The target is maleylacetoacetate isomerase from Hypocreales.

Target sequence: MDSADTFHLHTFYSSSCCQRIIIAAQLKSIPLKFSYINLTKDEQRKDDYMRRFNPSGSVPTLVVSSDTRPELIIRQSATVLEYFEERFPTQHPLLPPTDQPMHRALVRDFVNIITNDVQPPTNSRIAKRIRALRGKLDDQIEFVKTVFIDGLGAYEALLVQTGAESQSRGFTVGEEITMADICLIPAVDQALIYKLDLGFVPNIMRIYENLKKMAAFQAADWRRQEDTPEEHRV

Starting nanobody, the first reference, numbered straight along the chain: QVQLQESGGGLVQAGGSLRLSCAASAAISSFVAVGWYRQAPGKERAAAAAAVHGYPPDAADSVKGRFTISRDNAKNTVYLQMNSLKPEDTAVYYCAAKDATAGNTEYWGQGTQVTVSS

This is the structural model for those sequences.
Amino acid sequence: MDSADTFHLHTFYSSSCCQRIIIAAQLKSIPLKFSYINLTKDEQRKDDYMRRFNPSGSVPTLVVSSDTRPELIIRQSATVLEYFEERFPTQHPLLPPTDQPMHRALVRDFVNIITNDVQPPTNSRIAKRIRALRGKLDDQIEFVKTVFIDGLGAYEALLVQTGAESQSRGFTVGEEITMADICLIPAVDQALIYKLDLGFVPNIMRIYENLKKMAAFQAADWRRQEDTPEEHRV
Amino acid sequence: QVQLQESGGGLVQAGGSLRLSCAASAAISSFVAVGWYRQAPGKERAAAAAAVHGYPPDAADSVKGRFTISRDNAKNTVYLQMNSLKPEDTAVYYCAAKDATAGNTEYWGQGTQVTVSS
């Protein structure tokens, strides 16, 4: 394991995908260098950023620099989480051991509800396109709320089916933080920004309240980043 | 019943600037979102700028970089700063707010005219 590598995250305060990476790095004690990309000025869409770092014109972008290996650039937050787990498997593991494929699949099943079904349709870029179809803000708000209701509802049902209710569990799977929790907490933050009533997902909310008070989740909070506007800071 | 009242419209030369104000009778931090709509002659009313609470403000592609929505929570006021105005920006501008409560009520002002002369 080459601990001499450096990790440089291109980030923006309101990005739930960036928040996932910051949580994982905190848990594994991986130092991150930050560049703040101002999405309100379309800095993510500038030609030099897109060509050099991220052809999708988005954040996050993680740059891994090494004295001994070619530079590695990772653009998908879920891939970063897997990469951190593969490079630092003993530093706060985020998945069950490799000899437990059923438990690993369950964790990834929860992860994919967030990364495939919830976050992409609710991403601000997509949500703004929904508004643009008729120029109606209400279309954006109702579309995003519907996606959260459906996706978080499915996550909640799976929590019940896997015993979270009867165990009063403070984590998605088992008694430890996994990749599922790392993806869930930022998604719940986004739902709360939209002022969605989360009374229909009590097991998610129990997990959320448990994890939000932990240091790694506090450090990654969208209200506590260097680029967080003053009116939102806590 | 929340009331929204716009002010600051008027006649302006192309290339000029205006700032619209929207006074709200309730705390604007309680809305899930606020927005400025415009309706040009013969067109449907459409959002020109919007801000979802917690997120940075944004604007429609046609005015991006020129129009900026902002809020002053202490004054319960929403603003629209309009720079580099063009004749095609001529429209009635409406303030709107989306309530977070059950029923998802949407509130509207009565509108203010902006006319941009060439």

Every structure here, and every rise, fall or tie in score, is a computed estimate rather than a measurement.

What happens when a mutant carries P56G and A100V together? In the reference, the binder's P56, in CDR2, sits against the target's F12 and T40, while A100, in CDR3, rests on the target's K195. The mutant scores below the reference, which stays in place. V100 keeps its contact with K195, but G56 makes only slight contact with Y13 and T40. Glycine has no side chain to fill the space proline held, which may be part of the cost, though the pair can't be separated.

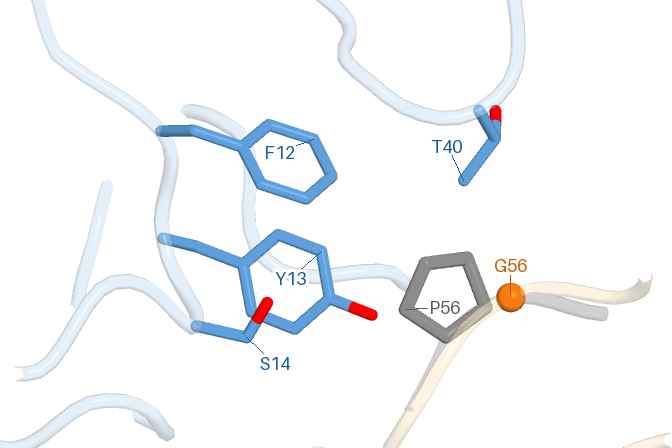
Close-up of P56G near the target's F12, Y13, S14 and T40, with the old side chain in gray, the new one in orange and the target's residues in blue. In every panel, a dashed line is a polar contact in that particular model; some don't hold up in repeat predictions, and the text doesn't count them.

Now take A50S with K98L. The binder's A50, in CDR2, touches the target's L137. K98, in CDR3, lies against D138 and I141 and forms salt bridges with D138 and E142. Is leucine a fair exchange for that lysine? The mutant scores far below the reference, so neither mutation is kept. S50 still meets L137 and adds a hydrogen bond to R131, and L98 still touches D138 and I141. Leucine can't form the salt bridges, and the one between the binder's K64 and the target's D42 disappears too. The contacts don't show which mutation does the harm.

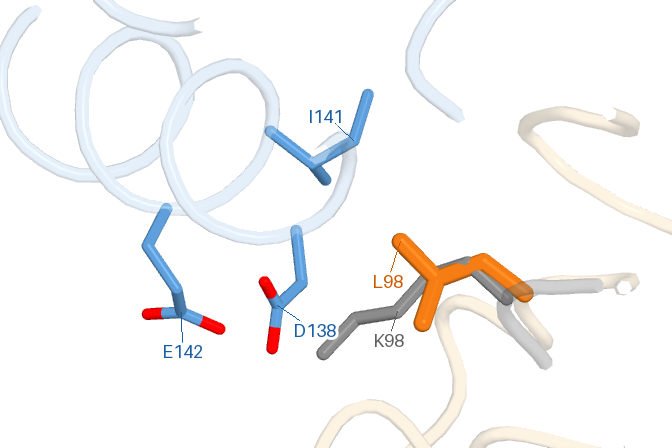
Close-up of K98L with the target's D138, I141 and E142.

Can two neighbors in CDR1 change at once, as V34P and G35K? The binder's V34 only grazes the target's L137, and G35 has no steady target contact. This mutant falls far below the reference, which is unchanged. The model finds no pose it can trust, so there are no new contacts to read. One possible reason is size and charge: lysine puts a long, charged side chain where glycine had none. The proline could matter just as much.

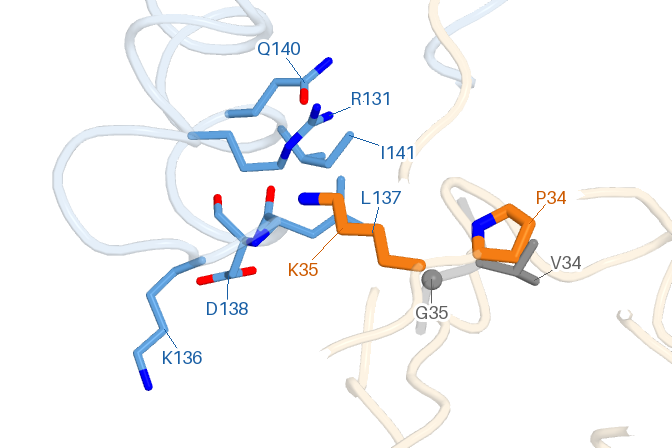
Close-up of V34P and G35K, laid onto the earlier design's pose, with the target's R131, K136, L137, D138, Q140 and I141.

How much rests on the tyrosine in CDR2? This mutant has Y55A, along with N104E in CDR3. The binder's Y55 nestles against the target's S14, Q190, I193 and Y194 and hydrogen-bonds to Q190; N104 touches E142. The score lands far below, and the reference stands. Again no reliable pose emerges. Alanine is probably too small to replace a tyrosine with so many contacts, but N104E changes at the same time and may share the blame.

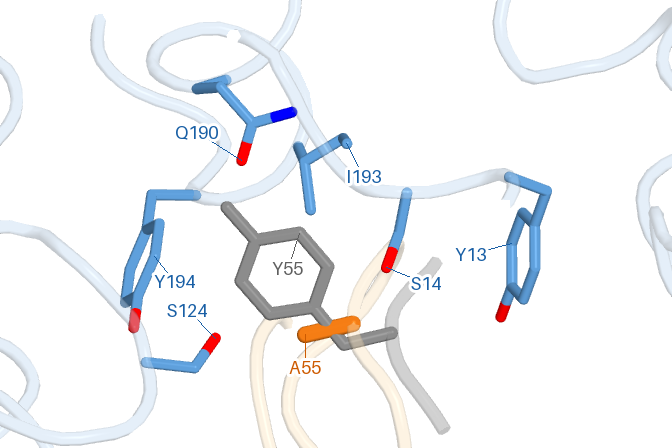
Close-up of Y55A, laid onto the earlier design's pose, with the target's Y13, S14, S124, Q190, I193 and Y194.

Would a larger greasy side chain do better at that position? Here Y55I comes with P56H, so the neighbor that touches F12 and T40 changes as well. Far below the reference once more, and nothing is carried forward. The predicted placement is too uncertain to assign new contacts. Isoleucine has bulk but neither an aromatic ring nor a polar group to bond with Q190, a plausible weakness that this pair can't isolate.

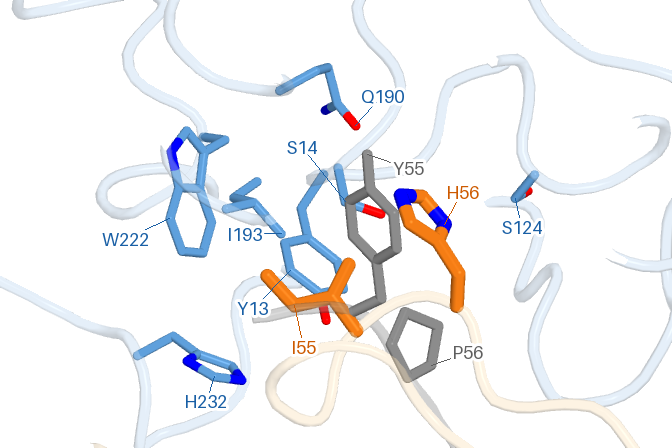
Close-up of Y55I and P56H with the target's Y13, S14, S124, Q190, I193, W222 and H232.

What if a charge is removed in CDR2 and bulk is added in CDR3? The mutations are D58N and A100Y. The binder's D58 lies along the target's K128 and forms a salt bridge with R131, while A100 rests on K195. The mutant scores far below, leaving the reference as it was, and no dependable pose is found. Asparagine is neutral, so it can't keep the salt bridge with R131; that may contribute, as may the much larger residue at 100.

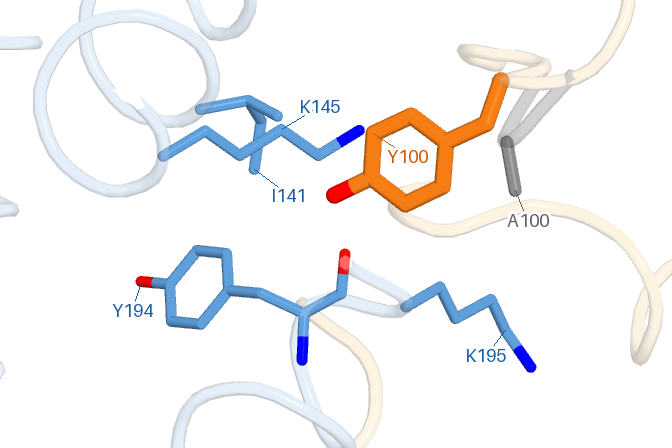
Close-up of A100Y, laid onto the earlier design's pose, with the target's I141, K145, Y194 and K195.

Does a slightly longer V52L make room for Y55V? Both positions are in CDR2: the binder's V52 touches the target's Y194, and Y55 has the broad contacts already described. The answer is a score far below the reference, which remains. No trustworthy pose results. Valine, like alanine and isoleucine, lacks tyrosine's ring and its polar end, which is the likelier problem, though V52L isn't cleared.

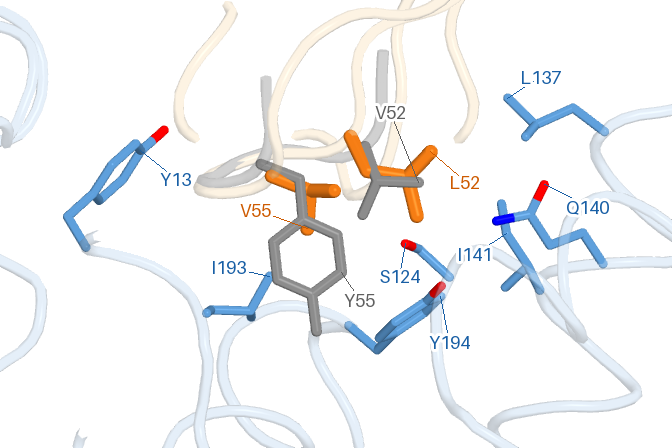
Close-up of V52L and Y55V with the target's Y13, S124, L137, Q140, I141, I193 and Y194.

Can an aromatic residue stand in for K98? This mutant pairs K98F with S30E in CDR1, where the binder's S30 just grazes the target's K195. It scores level with the reference, so the reference is not replaced. E30 still only grazes K195. F98 gives up the salt bridges with D138 and E142 but lies against L137, D138 and I141, and A100 loses its contact with K195. The ring's broad contact may offset the lost charge pairing.

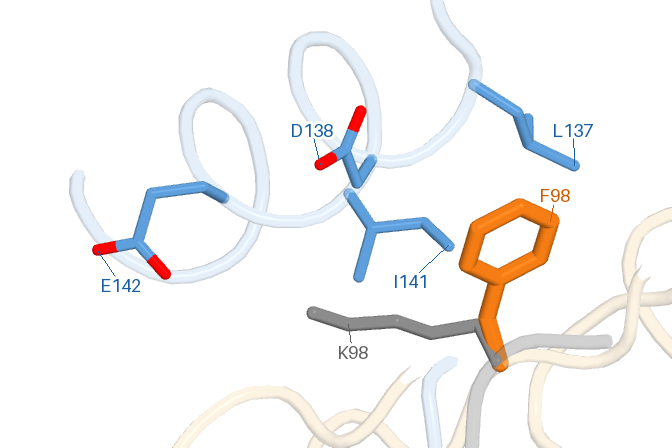
Close-up of K98F with the target's L137, D138, I141 and E142.

What do V34I and E106S do together? The binder's V34 grazes the target's L137, while E106, in CDR3, sits close to D138, negative beside negative. This mutant scores above the reference and becomes the new one, so I34 and S106 are carried forward. I34 grazes L137 just as valine did, and S106 hydrogen-bonds to D138. Elsewhere R71, in the framework, gains a salt bridge with E231, while H53 loses its contact with K195. Relief from the repulsion between like charges is a reasonable explanation, though the mutations aren't tested apart.

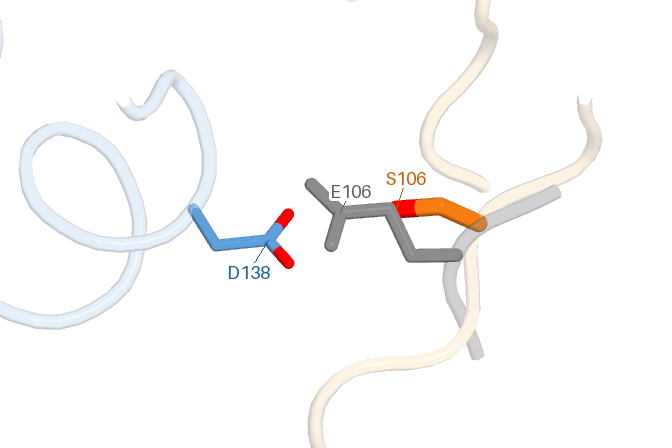
Close-up of E106S with the target's D138.

Is there space for a large side chain at G54? The mutant has G54Y and S30M. In the reference, the backbone of the binder's G54, in CDR2, hydrogen-bonds to the target's Y13, and S30 grazes K195. The score drops far below, and the reference holds. No firm pose is predicted. Tyrosine's bulk may not fit where glycine had no side chain, but S30M could also play a part.

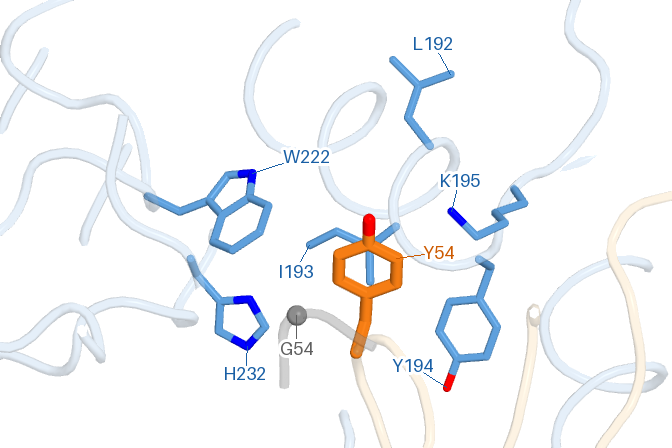
Close-up of G54Y, laid onto the earlier design's pose, with the target's L192, I193, Y194, K195, W222 and H232.

What about K98Y with N104R, both in CDR3? In the current reference, the binder's K98 forms a salt bridge with the target's D138 and touches I141, while N104 only grazes D138. The mutant scores above the reference and takes its place, carrying Y98 and R104 forward. Y98 lies against D138 and I141 and hydrogen-bonds to E142. R104 still just grazes D138, T105 now hydrogen-bonds to D138 through both backbone and side chain, and Y37 touches L137. A tyrosine can offer an aromatic surface and a polar group at once, which may suit this spot; the share due to N104R is unknown.

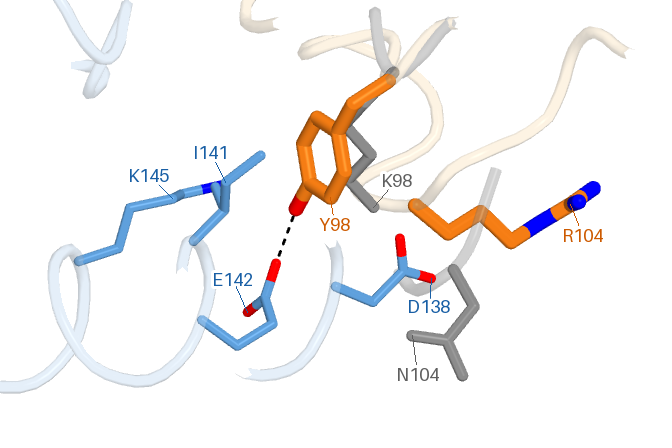
Close-up of K98Y and N104R with the target's D138, I141, E142 and K145.

Could V32Y and G54I widen the contact surface? The binder's V32, in CDR1, touches the target's I141, Y194 and K195, and G54 keeps its backbone hydrogen bond to Y13. The mutant scores far below, so the reference stays. Y32 meets I141, I193 and Y194, I54 reaches S14, I193, W222 and H232, and Y55 adds S124. Yet the backbone bond from G54 to Y13 goes, as do the one from S29 to K195 and Y37's contacts with K136 and L137. The added bulk may disturb the fit more than the new contacts repay.

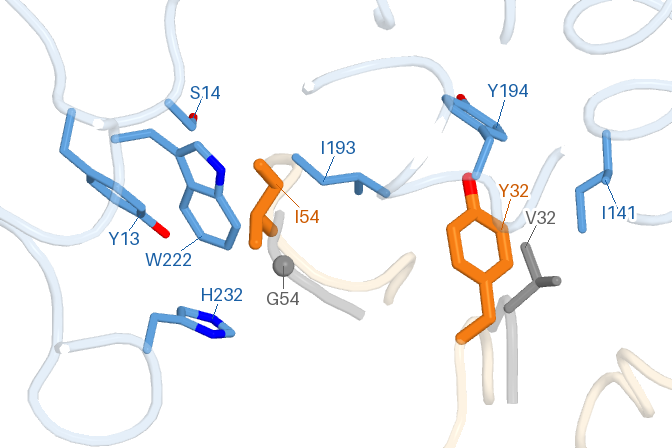
Close-up of V32Y and G54I with the target's Y13, S14, I141, I193, Y194, W222 and H232.

Do longer polar side chains help CDR3, as A100Q and T105R? The binder's A100 rests on the target's K195, and T105 hydrogen-bonds to D138 through backbone and side chain. This one also scores far below, and the reference is kept. Q100 touches and hydrogen-bonds to K145 instead, while R105 has no steady contact despite its positive charge. S106 gains a hydrogen bond to D138, but Y37 loses L137 and H53 loses H232. Losing T105's hydrogen bonds is a likely cost, not a proven one.

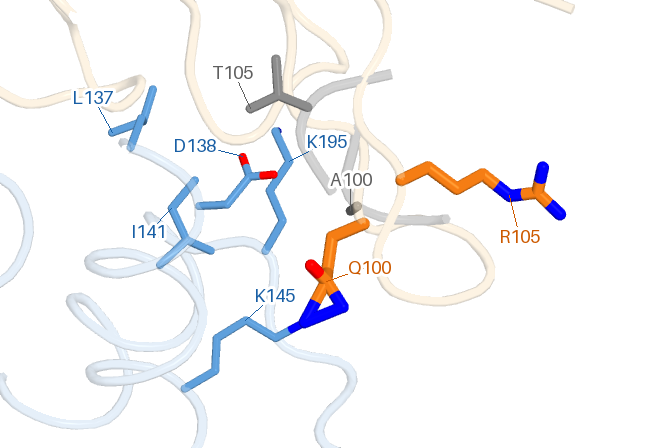
Close-up of A100Q and T105R with the target's L137, D138, I141, K145 and K195.

Will the interface accept A33Y and P56M? The binder's A33, in CDR1, touches the target's L137, and P56 now meets F12, Y13 and T40. The mutant ends far below the reference, which doesn't change, and its pose can't be predicted with confidence. Tyrosine is much larger than alanine, so crowding near L137 is one possible reason, with P56M a second suspect.

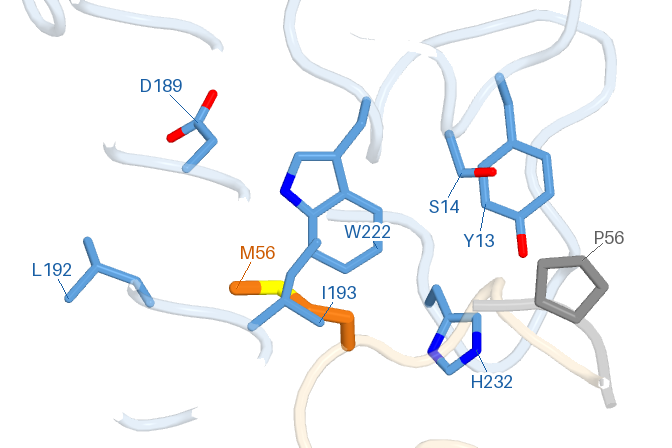
Close-up of P56M, laid onto the earlier design's pose, with the target's Y13, S14, D189, L192, I193, W222 and H232.

If V32I is a gentle change, what does Y55V do beside it? V32 and Y55 have the same target contacts as before. The mutant scores far below, and the reference remains. I32 keeps I141, Y194 and K195, but V55 only grazes S124, I193 and Y194, with no bond to Q190. S29's backbone bond to K195, Y37's contact with K136 and H53's with H232 also vanish. Valine's smaller, nonpolar side chain probably explains much of the loss at 55.

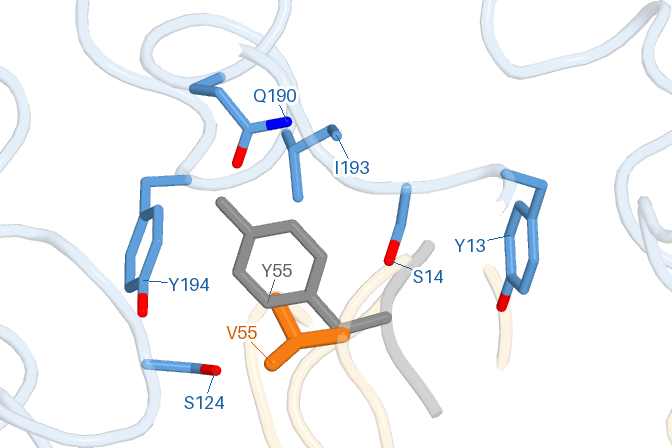
Close-up of Y55V with the target's Y13, S14, S124, Q190, I193 and Y194.

Finally for this interface's edge, what do S29E and P56M do? The binder's S29, in CDR1, uses its backbone to hydrogen-bond to the target's K195; P56 touches F12, Y13 and T40. The mutant scores below the reference, which is retained. E29 keeps that backbone bond, and M56 keeps its neighbors while adding P229 and a backbone hydrogen bond to Y13. H53 loses H232, and R71 loses its salt bridge with E231. The contacts don't clearly explain the fall.

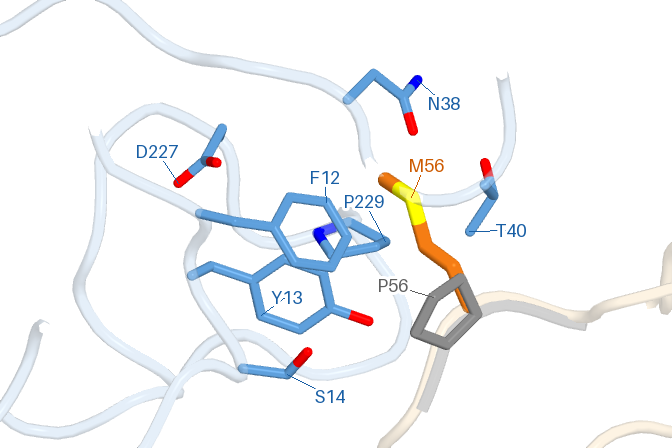
Close-up of P56M with the target's F12, Y13, S14, N38, T40, D227 and P229.

The best design is therefore the reference carrying V34I, E106S, K98Y and N104R, and it scores far above the starting nanobody.

Final sequence: QVQLQESGGGLVQAGGSLRLSCAASAAISSFVAIGWYRQAPGKERAAAAAAVHGYPPDAADSVKGRFTISRDNAKNTVYLQMNSLKPEDTAVYYCAAYDATAGRTSYWGQGTQVTVSS

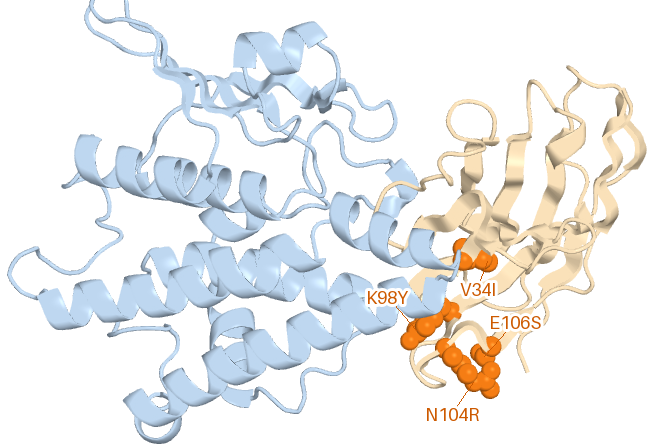
The whole final complex, with the target in pale blue, the binder in pale orange and the side chains that differ from the start as orange spheres.

What does this target want from a binder? The predictions favor a tyrosine at 55, set against S14, Q190, I193 and Y194: alanine, isoleucine and valine all come with large drops, though always beside another mutation. They favor glycine at 54, where both bulky replacements do badly, and proline at 56, where no substitute helps. Small residues at 33 and 100 look safest, and D58 is worth keeping for its salt bridge with R131. Near D138, I141 and E142, position 98 seems to suit an aromatic side chain, best a tyrosine; leucine does poorly in its one pairing. Close to D138, an uncharged serine at 106 and the threonine at 105 look better than a glutamate and an arginine, respectively. The main things to avoid are bulk where the loops are tight, the loss of Y55, and negative charge beside the target's acids. Since every mutant changes two positions, these remain leanings, not isolated effects.